Substitutions in a minibinder against a Staphylococcus sporulation control protein

The starting design was a 72-residue minibinder that sat with its third strand paired along a strand of the target, a Staphylococcus sporulation control protein (possibly one domain of it). All structures and binding outcomes here were computed, not measured.

Target: MLDKILTSLKVGELTVDTRLEKADFKADETVSGKVILKGGNEDEEVSRIRLTLLEPKEGSNENKDFDESDKVLQMYEIKSEQVVEKAQTVEKPFEFRLANFDLDKDTNALVLRTHITIGDGKDSEDEAEIRIQ

Starting binder: SEEETAQKIFDKFEKQVKELPGDDAILTGQKAIYNPKEGDYRFFQWFKLPNGDEITDMNLVPLTEFDKVAAQ

A model of the two together, with the target as the first chain:
């Protein structure tokens, strides 16, 4: 029987995954997690890692492509010359203090967007939901 | 004036924001900037790490804690 690649649909590409310590948080908690970079078939330079914490707004501007309806609460950007070697895993921890924000009283979830820049402008993006009780 | 408003926000918010991205990070600058499109203030801090990494940390400044005259 020939073994197959079971989970990867993008052979040879560096991937990003953002993981939170838990899925649900109280409004006065610290949200902790990590960005996980997994190398592909070649060494790749990750020149930028940007974490953006967003408060979604329901239905206020659904007919536009811009993210202007979502409120940016915090942006954390690392510009580096980080090389992720072939098959290497690199982890970058992060935290956000929810008590720092004046959230809408109806807000029950936030979006954490992770955007990385690879090489001369190739991008990879991941999003995670942060539920607030 | 906008310069006076930004300075007041900076002075007040500075007491609330004192996080460093790591023990060795060096704060290289900070600034509160009014965003007229969203009607809010954004507090930027820039850091440099010993390994050459450069960090930009931007936090939304709550208008409820600052003079709303600057939001016009």
């Amino acid at each position: 029987m020939l073994d197959k690649i079971l989970t990867s649909l993008k052979v040879g590409e560096l991937t990003v995954d953002t993981r939170l310590e838990k899925a649900d948080f109280k409004a006065d908690e610290t949200v902790s997690g990590k960005v996980i970079l997994k190398g592909g078939n070649e060494d790749e330079e990750v020149s930028r890692i940007r974490l953006t914490l967003l408060e979604p707004k329901e239905g206020s501007n659904e007919n536009k492509d811009f993210d202007e309806s979502d409120k940016v609460l915090q942006m954390y950007e690392i510009k580096s010359e980080q090389v992720v070697e072939k098959a290497q895993t690199v982890e970058k921890p992060f935290e956000f203090r929810l008590a720092n924000f004046d959230l809408d009283k109806d807000t029950n979830a936030l979006v954490l967007r992770t955007h990385i820049t690879i090489g001369d402008g190739k991008d990879s993006e991941d999003e995670a939901e942060i539920r607030i009780q | 004036s906008e310069e006076e408003t930004a300075q007041k926000i900076f002075d007040k918010f500075e007491k609330q924001v004192k996080e460093l991205p790591g023990d060795d990070a060096i704060l290289t600058g900070q600034k509160a900037i009014y965003n007229p499109k969203e009607g809010d203030y954004r507090f930027f801090q820039w850091f440099k790490l010993p390994n050459g990494d450069e960090i930009t940390d931007m936090n939304l400044v709550p208008l409820t804690e600052f003079d709303k005259v600057a939001a016009q």

Binder residues Glu54, Thr56, Met58 and Leu60 made backbone hydrogen bonds to target Lys79, Glu77, Met75 and Leu73, respectively. From the binder's first helix, Pro21 leaned on target Tyr76 and Glu19 formed a salt bridge with target Arg97. Below, residues are the binder's unless marked as the target's, and the parent sequence means the best design so far.

1. Binding-wise, the Glu38→Arg, Pro62→Ala variant was predicted to be badly impaired. Loop residue Glu38 had only grazed target Lys57, and Pro62 target Asn100 and Asp102. The variant could not be placed reliably, which such faint contacts hardly explain.

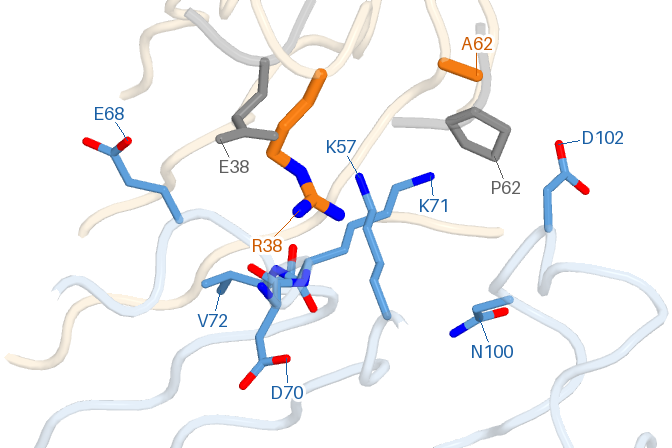
Glu38→Arg and Pro62→Ala on the parent's pose near target Lys57 and Asp102, with old side chains gray, new ones orange and target residues blue. In every panel, a dashed line is a polar contact in that particular model; the text goes by what most predictions agree on, which may be fewer bonds.

2. Carrying Glu38→Arg, Asp53→Ser, Asp57→Glu and Leu60→Ile, the binder was expected to bind far worse than the parent sequence. No trustworthy pose emerged. Three strand side chains that had touched the target changed together, including Asp57, a hydrogen-bond partner of target Gln74.

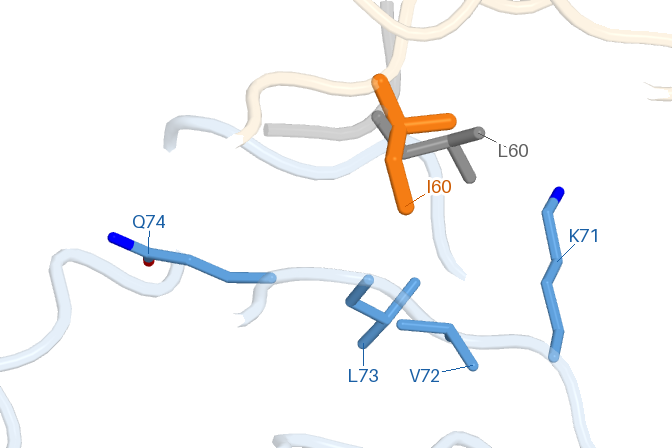
Leu60→Ile on the parent's pose, beside target Lys71 and Leu73.

3. On this prediction, Asp53→Glu and Leu60→Asp would make binding much weaker. The binder sat differently, and neither position kept a lasting contact. Leu60 had rested against target Lys71 and Leu73, where a short, charged aspartate probably could not replace its hydrophobic packing.

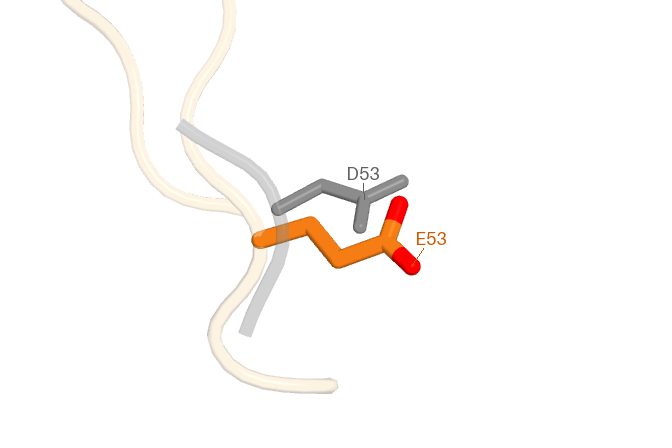
Asp53→Glu, with the parent laid onto the variant's pose.

4. With Gln16→Glu and Glu19→Ser in place, predicted binding rose, and both were carried forward. Position 16, previously without a stable contact, gained a backbone hydrogen bond with target Arg97. Ser19 traded the salt bridge for a hydrogen bond to the backbone of target Glu95, and Leu20 settled against target Tyr76 and Phe94, suggesting a better-seated helix.

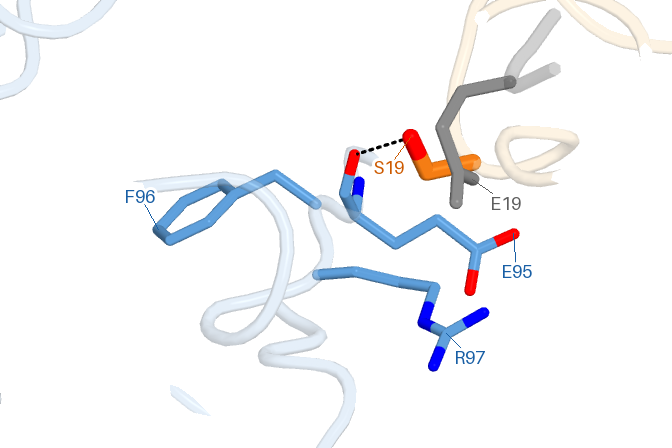
Glu19→Ser near target Glu95 and Arg97, with the parent laid onto the variant's pose.

5. The Ser19→His, Leu20→Phe, Ile55→Leu, Leu60→Tyr variant was severely impaired in modelled binding. Phe20 touched more of the target than leucine had, but Tyr60 lost the backbone bond to target Leu73. Extra packing apparently could not make up for frayed strand pairing.

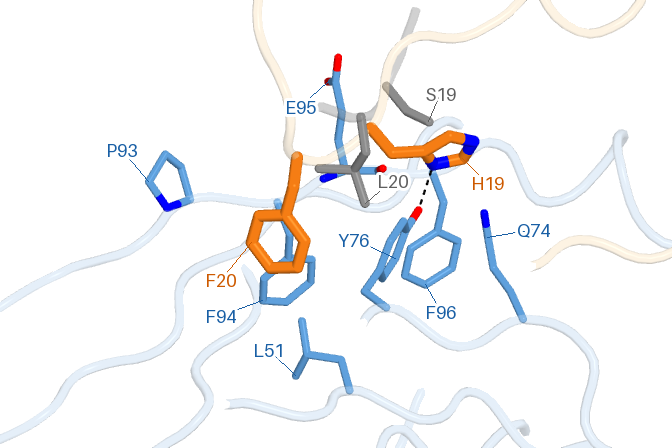
Leu20→Phe and Ser19→His near target Tyr76, Phe94 and Glu95.

6. Carrying Glu16→Arg and Met58→Tyr, the binder was predicted to bind worse than its parent. Tyr58 kept its hold on target Met75 and added target Val72 and Gln74. Arg16 lost the bond to target Arg97, possibly because the positive charges repelled each other.

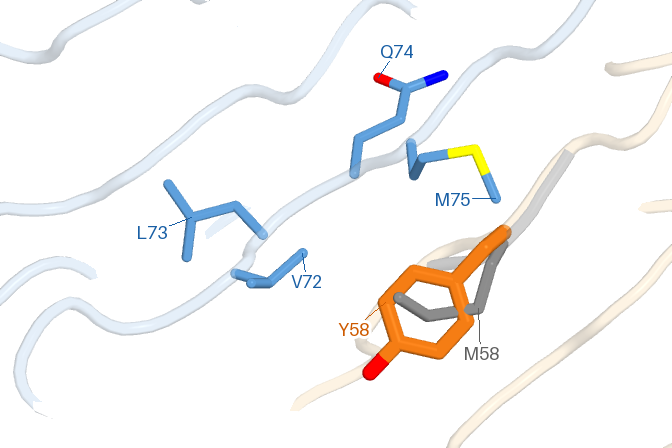
Met58→Tyr beside target Val72, Gln74 and Met75.

7. By this prediction, Glu16→Asp, Asp53→Ser, Ile55→Met and Leu60→Phe would weaken binding greatly. The old residues had held target Arg97, Ile78, Tyr76 and Leu73, respectively. With no dependable pose, the cause stayed unclear.

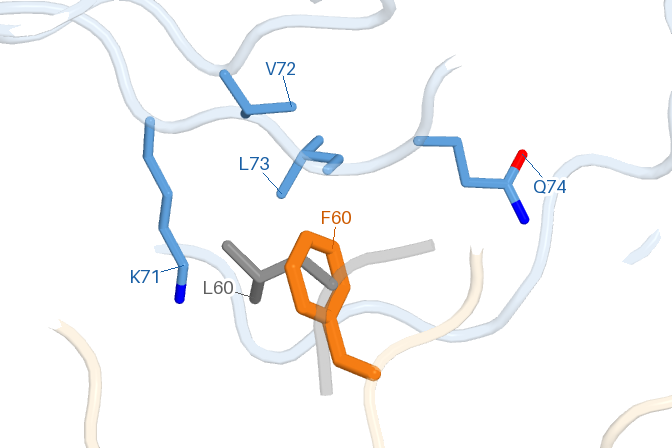
Leu60→Phe beside target Lys71 and Leu73.

8. With Ser19→Leu and Asp53→Asn in place, computed binding fell sharply, and the pose became uncertain. Leucine lacks the hydroxyl that may have bonded to target Glu95, while asparagine removed a charge beside target Ile78 and Ser80. Either could have mattered.

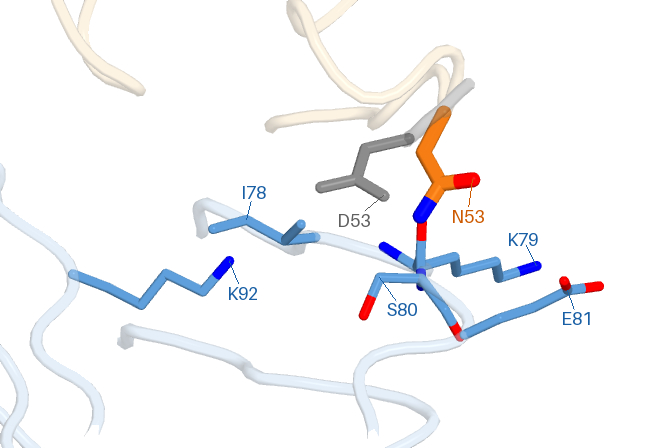
Asp53→Asn on the parent's pose, near target Ile78, Ser80 and Lys92.

9. Binding-wise, the Pro21→Gln, Asp57→Leu variant was predicted to be improved, and it became the parent sequence. Gln21 hydrogen-bonded to target Tyr76, which proline had only leaned on. Leu57 gave up a hydrogen bond to target Gln74 but packed against it and the same tyrosine, whose ring plausibly suited a nonpolar neighbor. Glu16 and Thr64 also gained hydrogen bonds to target Asn100 and Asp102, respectively.

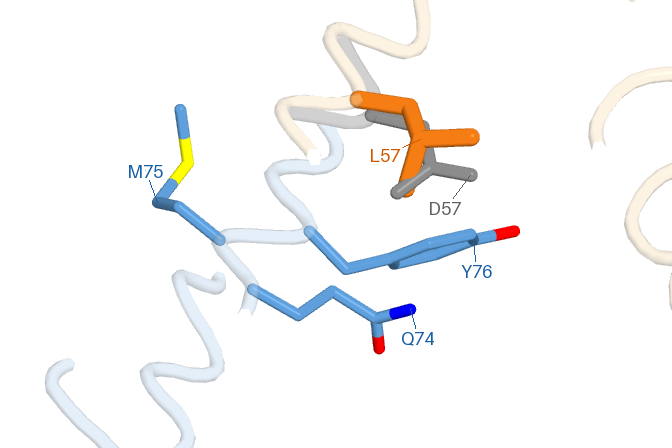
Asp57→Leu beside target Gln74 and Tyr76.

10. Carrying Leu20→Asn, Glu54→Asp, Ile55→Tyr and Pro62→Ile, the binder was modelled as binding far worse than its parent. Polar Asn20 lost leucine's packing against target Phe94, the pose moved, and Gln21 let go of target Tyr76. Bulky Tyr55, against that same ring, may have contributed.

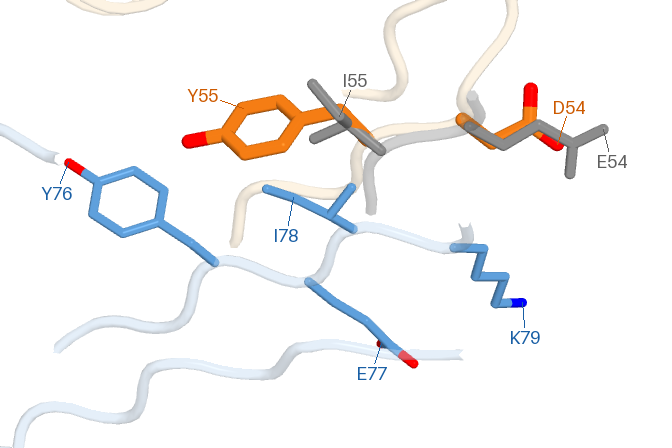
Ile55→Tyr and Glu54→Asp along target Tyr76 to Lys79.

11. On this prediction, Glu16→Gln, Ser19→Glu, Asp53→Glu and Ile55→Leu would make binding stronger, and all were kept. The first two restored the starting residues, moving the salt bridge with target Arg97 from position 16 to 19. Glu53 added a salt bridge to target Lys92, presumably through its longer reach, and Leu55 covered target Ile78 as well as Tyr76. Glu53 and Leu55 had each appeared in a much poorer variant, so a combination's result need not apply to every member.

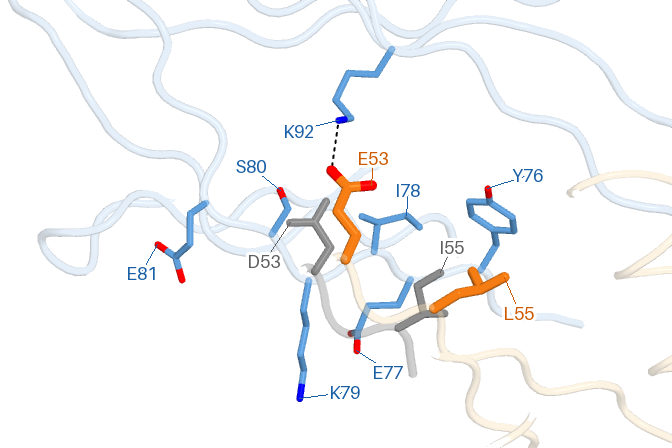
Asp53→Glu and Ile55→Leu near target Tyr76, Ile78 and Lys92.

12. With Gln21→Ile, Leu49→Lys, Leu55→Val and Asn59→Leu in place, predicted binding dropped steeply. No convincing pose remained. Gln21 and Asn59 had hydrogen-bonded to target Tyr76 and Gln74, which their aliphatic replacements' side chains cannot do, a possible cause.

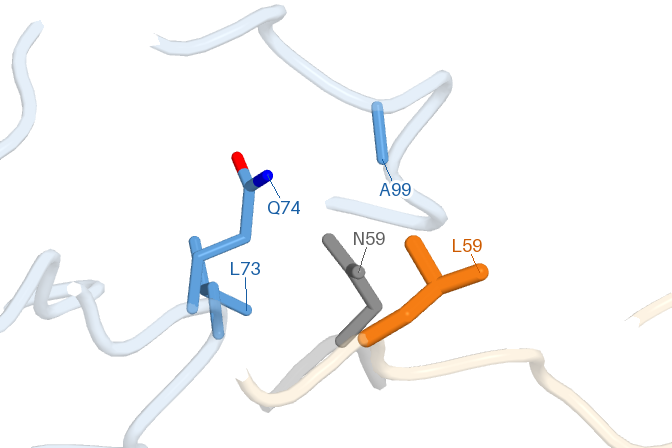
Asn59→Leu on the parent's pose, beside target Leu73 and Gln74.

13. The Leu55→Phe, Leu60→Ile variant was heavily impaired in computed binding. Phe55 kept leucine's partners, but Gln21 lost its bond to target Tyr76, perhaps through crowding. Ile60 stayed paired with target Leu73 yet no longer reached target Lys71, suggesting that side-chain branching mattered.

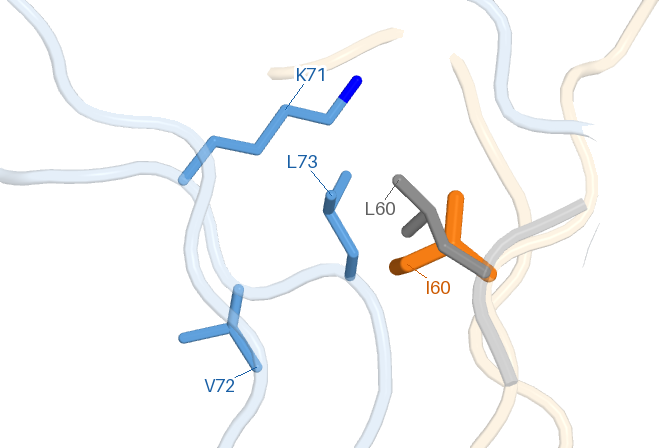
Leu60→Ile beside target Lys71, Val72 and Leu73.

14. Carrying Gln16→Glu, Glu19→Gln, Leu20→Tyr and Leu60→Ile, the binder was expected to bind much worse than the parent sequence. Glu16 took over the bridge to target Arg97 while Gln19 disengaged. Tyr20 hydrogen-bonded to target Thr30 but left target Phe96, and Ile60 again missed target Lys71. The lost packing probably outweighed the new bond.

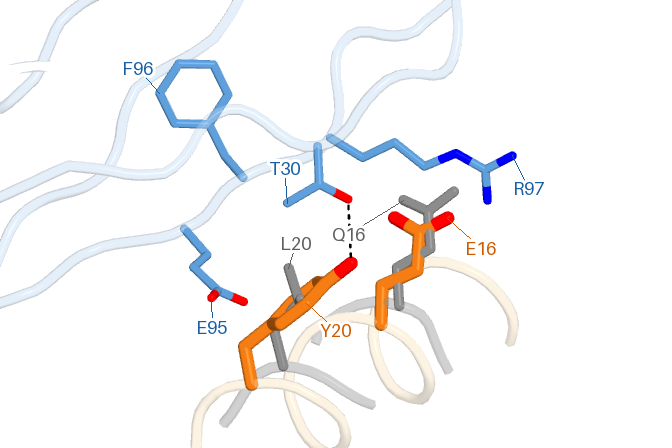
Leu20→Tyr and Gln16→Glu near target Thr30, Phe96 and Arg97.

15. As predicted here, Gln16→Ile and Glu54→Asp would leave binding about the same, so the parent stayed. Ile16 still lay against target Arg97, and Asp54 still bonded to target Lys79 through the backbone, which likely explains why a shorter side chain was tolerated.

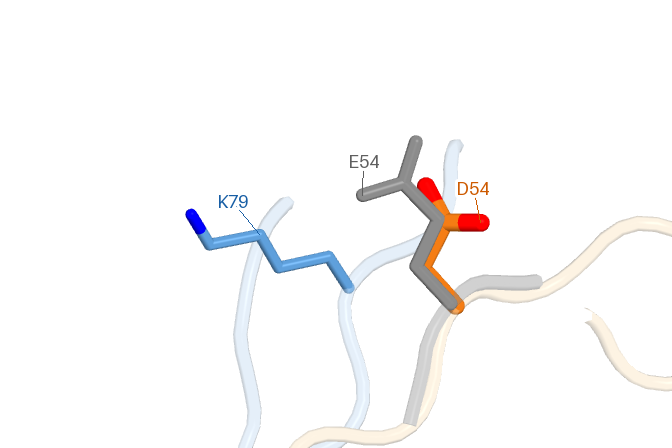
Glu54→Asp beside target Lys79.

16. With Gln16→Lys, Glu38→Gln, Leu57→Arg and Leu60→Glu in place, modelled binding plunged, leaving no reliable pose. Charges replaced the leucines lying on target Tyr76 and Leu73, and lysine took a position next to target Arg97. Any of these could have been unfavorable.

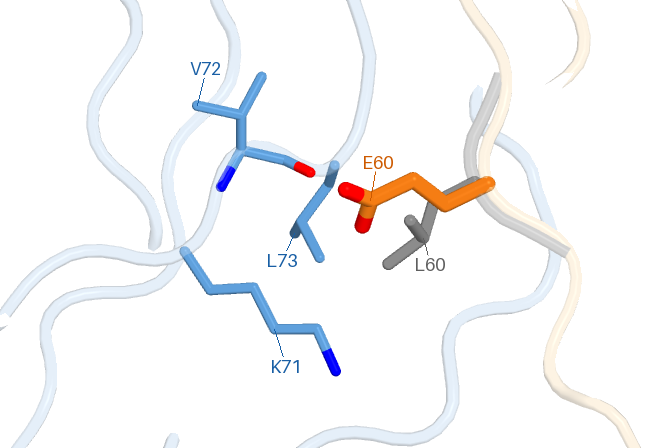
Leu60→Glu on the parent's pose, beside target Lys71 and Leu73.

17. Binding-wise, the Asp40→Glu, Leu49→Met, Glu53→Phe, Thr56→Ser variant was predicted to be impaired. Glu40, on the second strand, preserved a salt bridge with target Lys71. Phe53 lost the one with target Lys92, however, and Ser56, lacking threonine's methyl, stopped packing against target Met75. Both losses plausibly contributed.

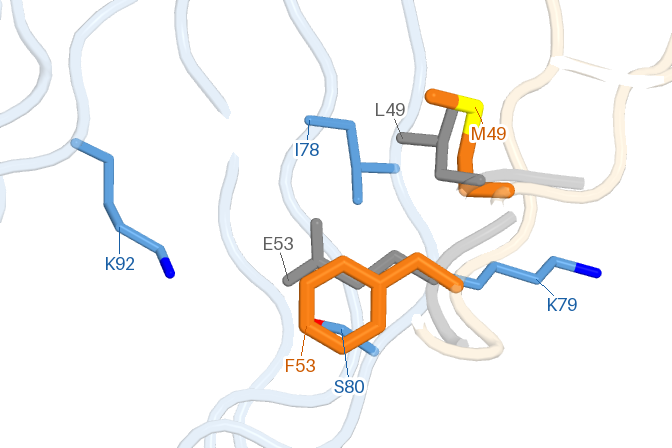
Glu53→Phe and Leu49→Met near target Ile78, Ser80 and Lys92.

18. Carrying Leu20→Ile, Glu38→Arg, Leu55→Lys and Met58→Leu, the binder was computed to bind far worse than its parent and could not be positioned with confidence. One suspect was lysine's charge where Leu55 had covered target Tyr76 and Ile78, though earlier variants containing Arg38 had also lacked a clear pose.

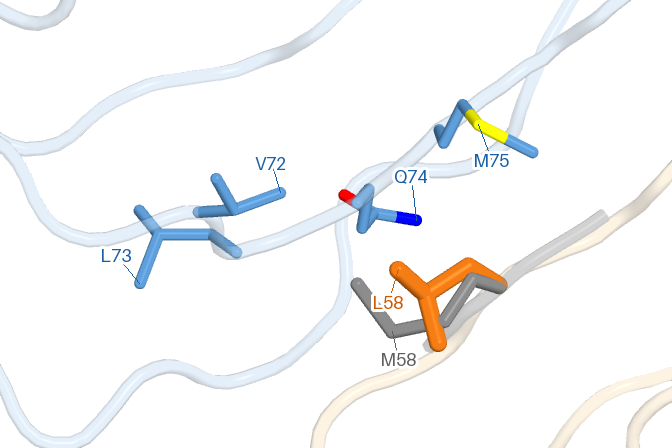
Met58→Leu on the parent's pose, near target Val72 and Met75.

19. On this prediction, Gln16→Asp and Gln21→Arg would make little difference to binding, and neither was kept. Arg21 preserved the hydrogen bond to target Tyr76. Asp16 added a salt bridge to target Arg97, perhaps redundant beside that of Glu19.

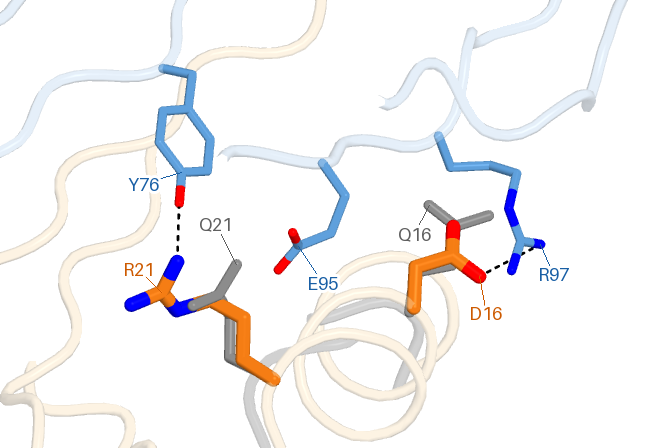
Gln21→Arg and Gln16→Asp near target Tyr76, Glu95 and Arg97.

The best design overall was variant 11, with a confidently modelled interface and far better predicted binding than the start. Its net substitutions were Pro21→Gln, Asp53→Glu, Ile55→Leu and Asp57→Leu.

Final binder: SEEETAQKIFDKFEKQVKELQGDDAILTGQKAIYNPKEGDYRFFQWFKLPNGEELTLMNLVPLTEFDKVAAQ

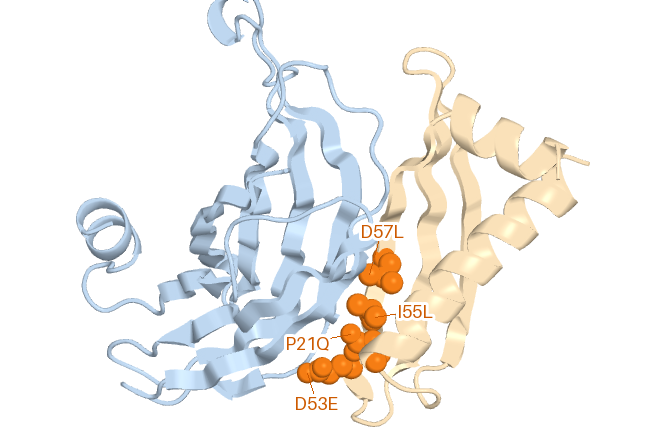
The final complex, with the target pale blue, the binder pale orange and side chains differing from the start as orange spheres.

Substitutions always came in groups, so preferences at single positions are inferences. The predictions favored a binder strand paired through positions 54, 56, 58 and 60, with leucines at 55 and 57 against target Tyr76 and another at 60 against target Lys71 and Leu73. Around that core, they favored acids at 19, 40 and 53 facing target Arg97, Lys71 and Lys92, hydrogen-bonding side chains at 21 and 59 for target Tyr76 and Gln74, and Leu20 and Thr56 for packing. Positions 16 and 54 tolerated some change. The predictions argued against charges at 55 or 60 and against stripping the polar groups from 21, 53 and 59. Above all, they favored keeping Leu20 and Leu60, since every variant that replaced either was predicted to bind far worse.